Changing a minibinder against AP complex subunit sigma

Target, AP complex subunit sigma from Sarcocystidae: MIRFVLLLNRQGKTRLSRWYEGGLSDQEKWKVESGIHAAVLQRQRRWANILDFRSYHLVYRQYAGLVFVVCIDSTENDLAVYEGIQLFVELLDKYFGTVCELDIIFHVDKVYFLLDQFIQAGEIVQTSPKLIVSRAKRLDGLD

Starting binder: NKEEKERLIKRMIKNYNLSQKVFEKGKADEDLVEAVINYIYEVSEDEEILEEADKAYEEPEPKDALAKALKILAKAIPKKIKELKQ

All structures and binding effects here are computed, and none has been tested experimentally.

A colleague expects the R11L variant to bind more poorly than the starting design. Do the predictions agree?

Result: Yes, predicted binding is weaker. In the binder's first helix, R11 lies against target F96, G97 and T98, hydrogen-bonds to the F96 backbone and forms a salt bridge with target D103. Leucine's side chain can make neither polar interaction, and the variant has no reliably modeled placement.

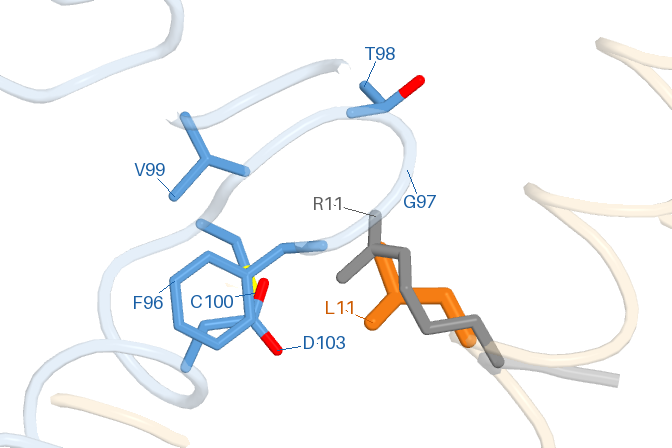
R11L overlaid on the earlier pose near target F96, G97, T98 and D103, with the old side chain gray, the new one orange and target residues blue. Throughout, dashed lines are the polar contacts of just the one model drawn; the discussion ignores those that don't recur across predictions.

Do E34D, Y41N and E42R together reduce the binder's predicted affinity?

Result: Yes, it seems to decrease. In the second helix, E34 hydrogen-bonds to target N9 and pairs with target K13 and R15, while Y41 grazes target R10 and E42 touches target A64. The shorter aspartate may not reach its partners, but the modeled complex is uncertain and any of the changes could be responsible.

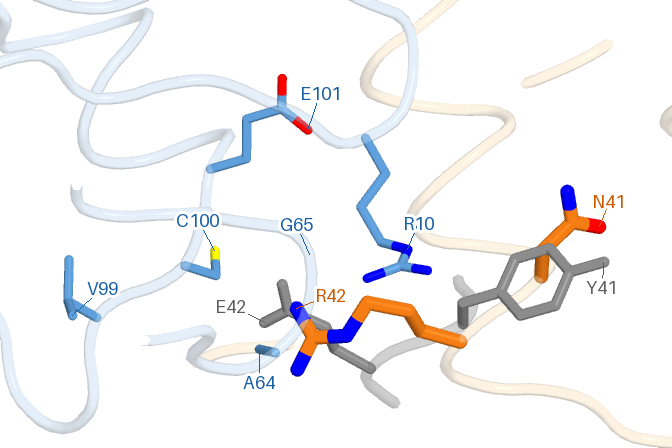
E42R and Y41N near target R10, A64 and G65.

Is the D31Q variant predicted to be a stronger binder?

Result: No, it is modeled as weaker. Binder D31, in the second helix, forms salt bridges with target K13 and R15. Glutamine is polar but neutral, and no dependable arrangement emerges with it, suggesting that charge matters here.

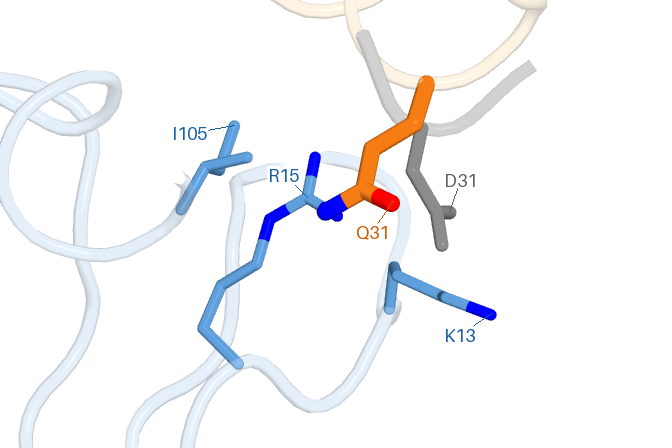
D31Q near target K13, R15 and I105.

Is predicted binding worse or better with Y39N?

Result: Much better, and the change is carried forward. Y39, in the second helix, rests against target C100 and L102, whereas asparagine makes no consistent contact. Binder R11 gives up its D103 salt bridge and meets target A64 and C100, while binder K14 takes over the hydrogen bond to target F96. These exchanges do not clearly explain so large a gain.

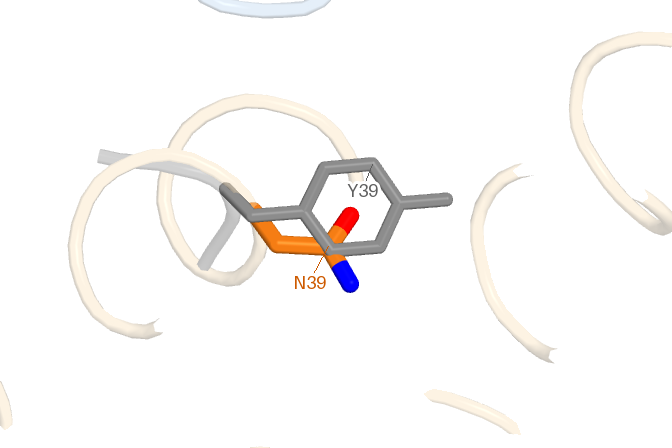
Y39N, with the old binder overlaid on the new pose.

Is the A35E variant expected to bind worse than the best design so far?

Result: Yes, far worse, with no trustworthy placement. Binder A35 sits against target E101 and L102. Glutamate probably crowds this spot and brings a negative charge up to an acidic neighbor.

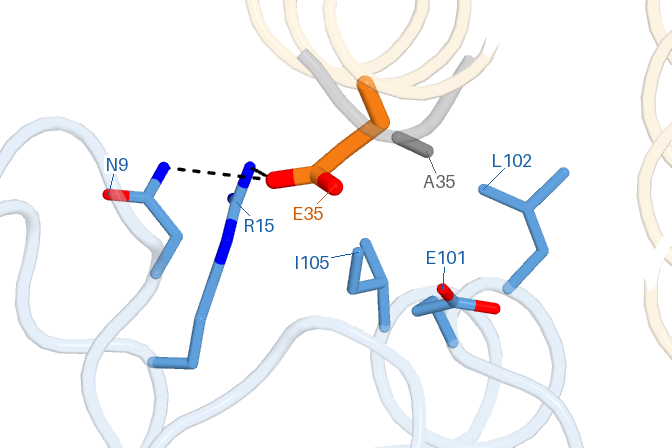
A35E near target E101, L102 and I105.

Say we put R11Y into the binder. Gain, loss or no real change in predicted binding?

Result: Loss. Tyrosine keeps arginine's contacts with target A64, V99 and C100, adds G65 and L66, and trades a hydrogen bond to target Y63 for one to the E101 backbone. Elsewhere, binder E30 loses its salt bridge to target K13, and binder E34 loses target N9 and Q11, which may outweigh the added packing.

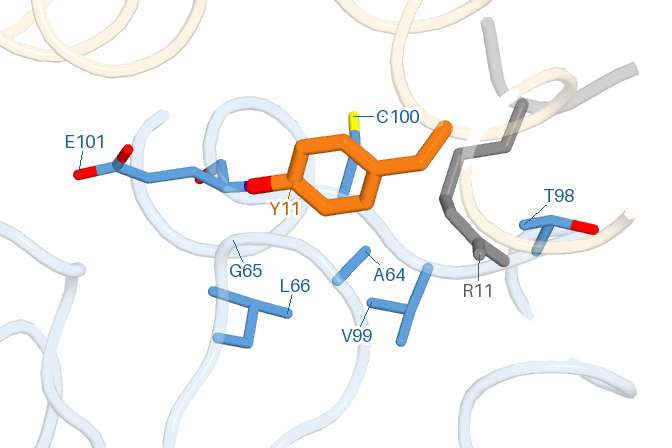
R11Y near target A64, G65, L66 and E101.

A colleague thinks N15R, L18K and S19A together weaken binding. Do the predictions agree?

Result: No, predicted binding is stronger, and all three first-helix changes join Y39N. N15 only brushes target L102, but in the shifted complex binder R15 hydrogen-bonds to the backbones of target F96, G97 and T98, touches C100 and pairs with D103. Binder positions 18 and 19 move from target L102 to F106, and binder R11 regains target F96. Arginine's reach and multiple hydrogen-bond donors suit this loop, though its contribution is not isolated.

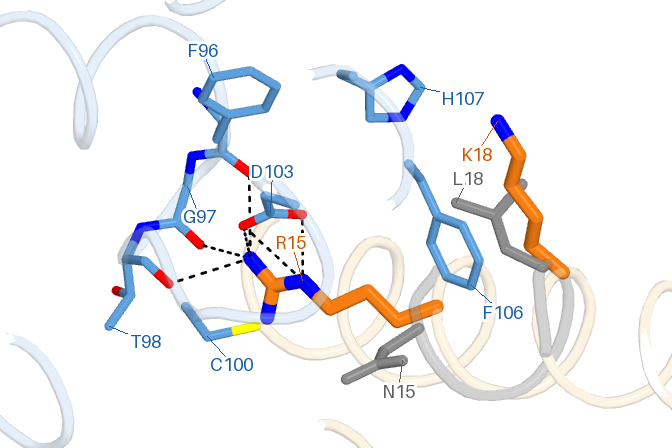
N15R and L18K near target F96, D103 and F106, with the old binder overlaid on the new pose.

Does K18F reduce the binder's computed affinity?

Result: Yes, it seems to fall sharply. Binder K18 lies against target F106, and although phenylalanine might seem a natural partner for that ring, the variant cannot be placed reliably. The contacts leave the loss unexplained.

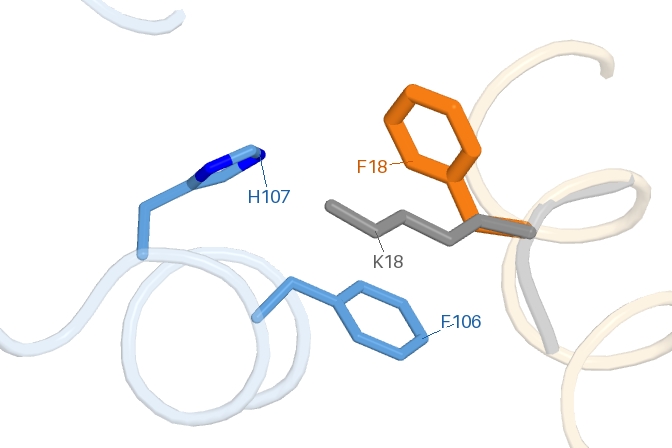
K18F near target F106 and H107.

Is the variant with A19Q, D31E and E42S predicted to be a stronger binder?

Result: No, it is modeled as much weaker, with an uncertain interface. Beforehand, A19 touches target F106, D31 pairs with target R15, and E42 skims target G65 and C100. Glutamate preserves the charge at 31, so extra length there or at 19 may be the problem.

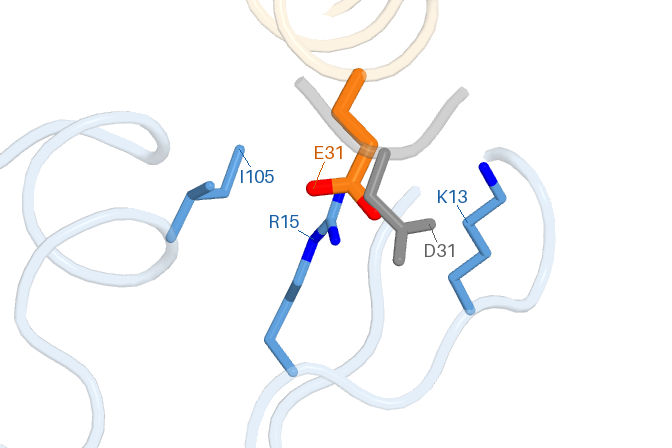
D31E near target K13, R15 and I105.

Is predicted binding worse or better with L8I, R15Y and A35M?

Result: Far worse, and the binder shifts. Position 8 loses target G97 and T98, while position 35 exchanges target E101 for I105. Tyrosine at 15 meets target C100 and L102 but lacks arginine's backbone hydrogen bonds and salt bridge, a plausible part of the loss.

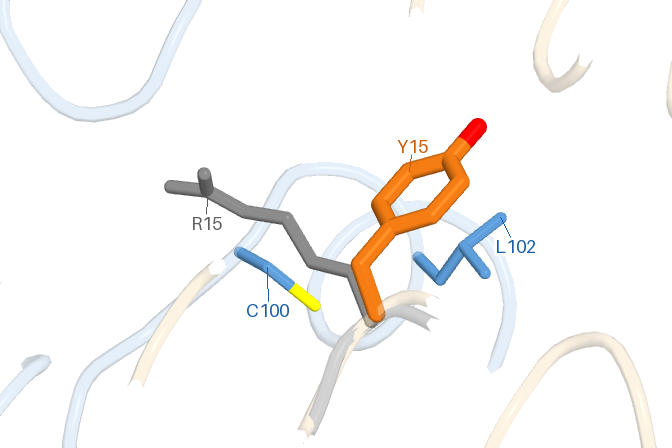
R15Y near target C100 and L102, with the old binder overlaid on the new pose.

Is the variant with R11Y, V22P and N38D expected to bind worse than the best design so far?

Result: Yes, much worse, without a dependable model of the complex. R11 hydrogen-bonds to the backbones of target Y95 and F96, V22 grazes target F106, and N38 hydrogen-bonds to target Q11 and E101. Tyrosine may forfeit the backbone bonds, proline may distort the first helix, and aspartate may repel E101.

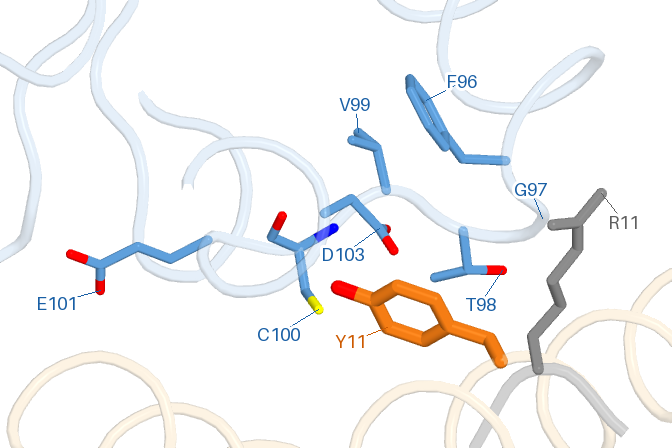
R11Y overlaid on the earlier pose near target F96, G97 and T98.

Say we introduce N39L. Gain, loss or no real change in predicted binding?

Result: No real change, so N39 stays. Asparagine now touches target L102, while leucine only skims target C100. The binder shifts, and its R11 swaps contact with target F96 for a salt bridge to target D93, so gains and losses may cancel.

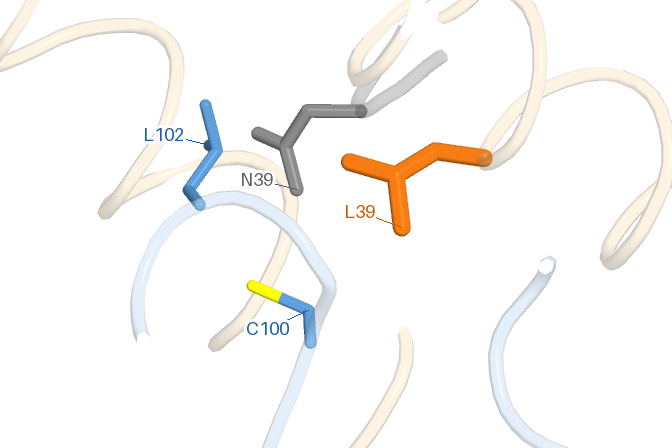
N39L near target C100 and L102.

A colleague expects N39V to bind more poorly than the best design so far. Is that the prediction?

Result: Yes, by a wide margin. Valine replaces the asparagine beside target L102, and no convincing placement remains. Since leucine is tolerated, valine's branching near the backbone, which suits helices poorly, is a likelier cause than hydrophobicity.

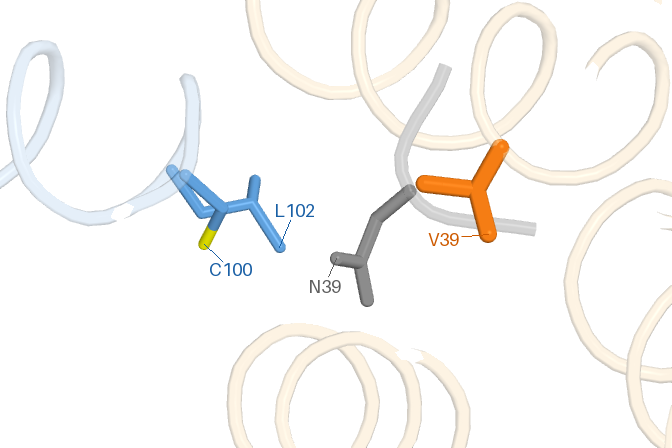
N39V near target C100 and L102.

Does N39Y reduce the binder's predicted affinity?

Result: No, it seems to increase, and the change is kept. Tyrosine retains the contact with target L102 and adds C100. Removing this same tyrosine helps greatly in the starting design, so its value appears to depend on the changes at binder positions 15, 18 and 19.

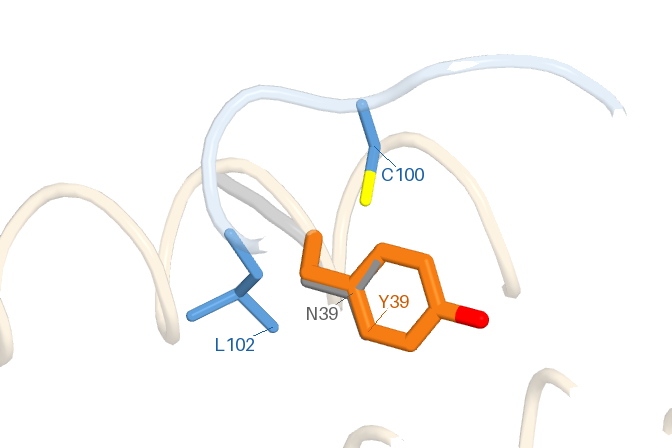
N39Y near target C100 and L102.

Is the variant with R11Y, V36A and Y41L predicted to be a stronger binder?

Result: No, it is modeled as far weaker, and its position is uncertain. Binder V36 and Y41 only brush target L102 and R10, respectively, whereas R11 hydrogen-bonds to the backbone of target F96. Losing that arginine is a reasonable suspect, since R11Y alone also hurts in an earlier design.

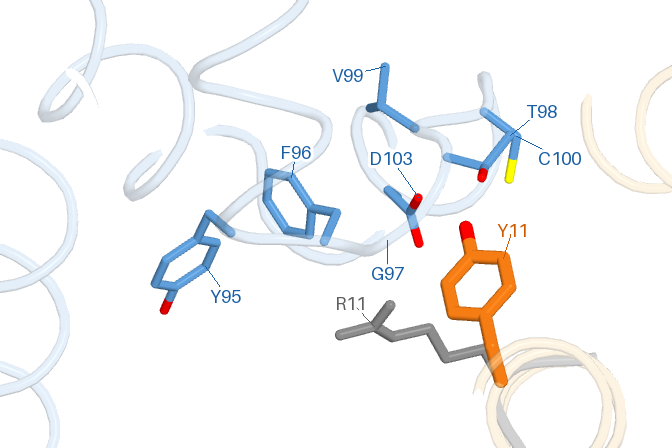
R11Y overlaid on the earlier pose near target Y95, F96 and G97.

Is predicted binding worse or better with L32I, E34I and E42I?

Result: Worse. Position 32 trades packing against target F106 for a light touch on I105, while position 42 stays marginal. Isoleucine at 34 still meets target Q11 but loses the hydrogen bond to N9 and salt bridges to target K13 and R15. That probably costs more than relieving repulsion from target E101 saves.

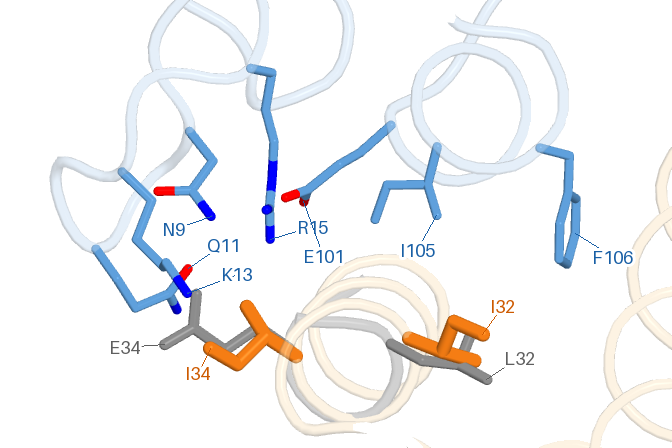
E34I and L32I near target N9, K13, R15 and F106.

Is the E6K variant expected to bind worse than the best design so far?

Result: No, they are comparable, and E6 stays. Neither side chain at this first-helix position makes lasting contact with the target, which likely explains why reversing the charge matters little.

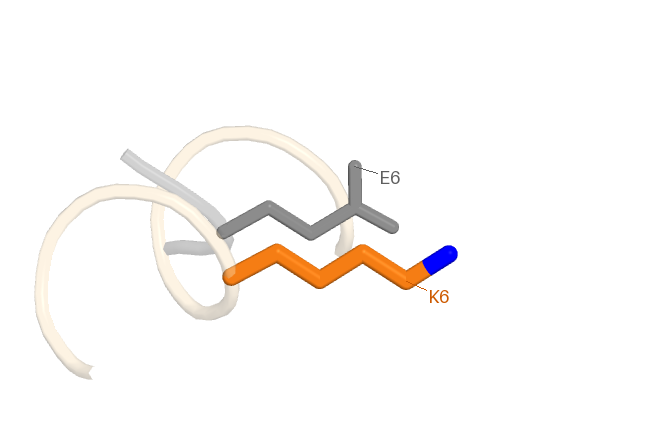
E6K in the binder.

Say we combine K18I, D31L and E34W. Gain, loss or no real change in predicted binding?

Result: A large loss, with no reliable placement. K18 rests against target F106, D31 pairs with target R15, and E34 pairs with target K13 and R15. Replacing both acids with hydrophobic residues probably leaves that basic patch poorly matched, although K18I may contribute too.

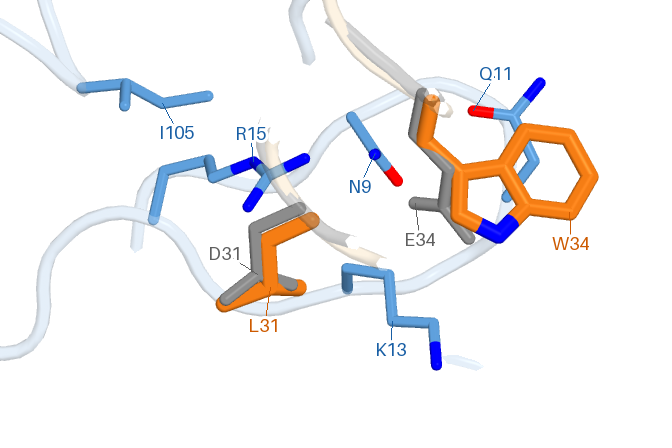
E34W and D31L near target N9, Q11, K13 and R15.

The best design overall carries N15R, L18K and S19A, with tyrosine restored at 39, and is predicted to bind far better than the start, through a confidently modeled interface.

Final binder: NKEEKERLIKRMIKRYNKAQKVFEKGKADEDLVEAVINYIYEVSEDEEILEEADKAYEEPEPKDALAKALKILAKAIPKKIKELKQ

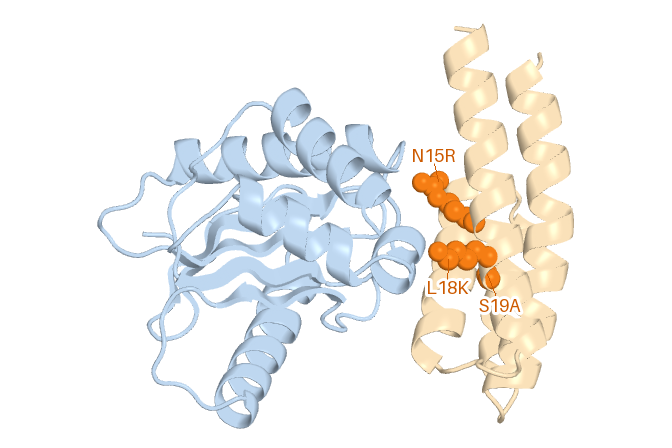
The final complex, with the target pale blue, the binder pale orange and side chains that differ from the start as orange spheres.

On the binder's first helix, the predictions favor arginines at 11 and 15 to hydrogen-bond with the target backbone from F96 to T98, with the one at 15 also pairing with target D103. Binder K18 and L32 cover target F106. On the second helix, they favor acidic D31 and E34 facing target K13 and R15, a small A35 against target E101 and L102, and a neutral, polar N38 bonding to target Q11 and E101. Support for positions 15, 32, 34 and 38 comes only from combined changes. Binder Y39, against target C100 and L102, is favored once the first-helix changes are present.

The predictions disfavor leucine or tyrosine at 11, phenylalanine at 18, removing the acids at 31 and 34, enlarging the side chain at 35, and valine at 39.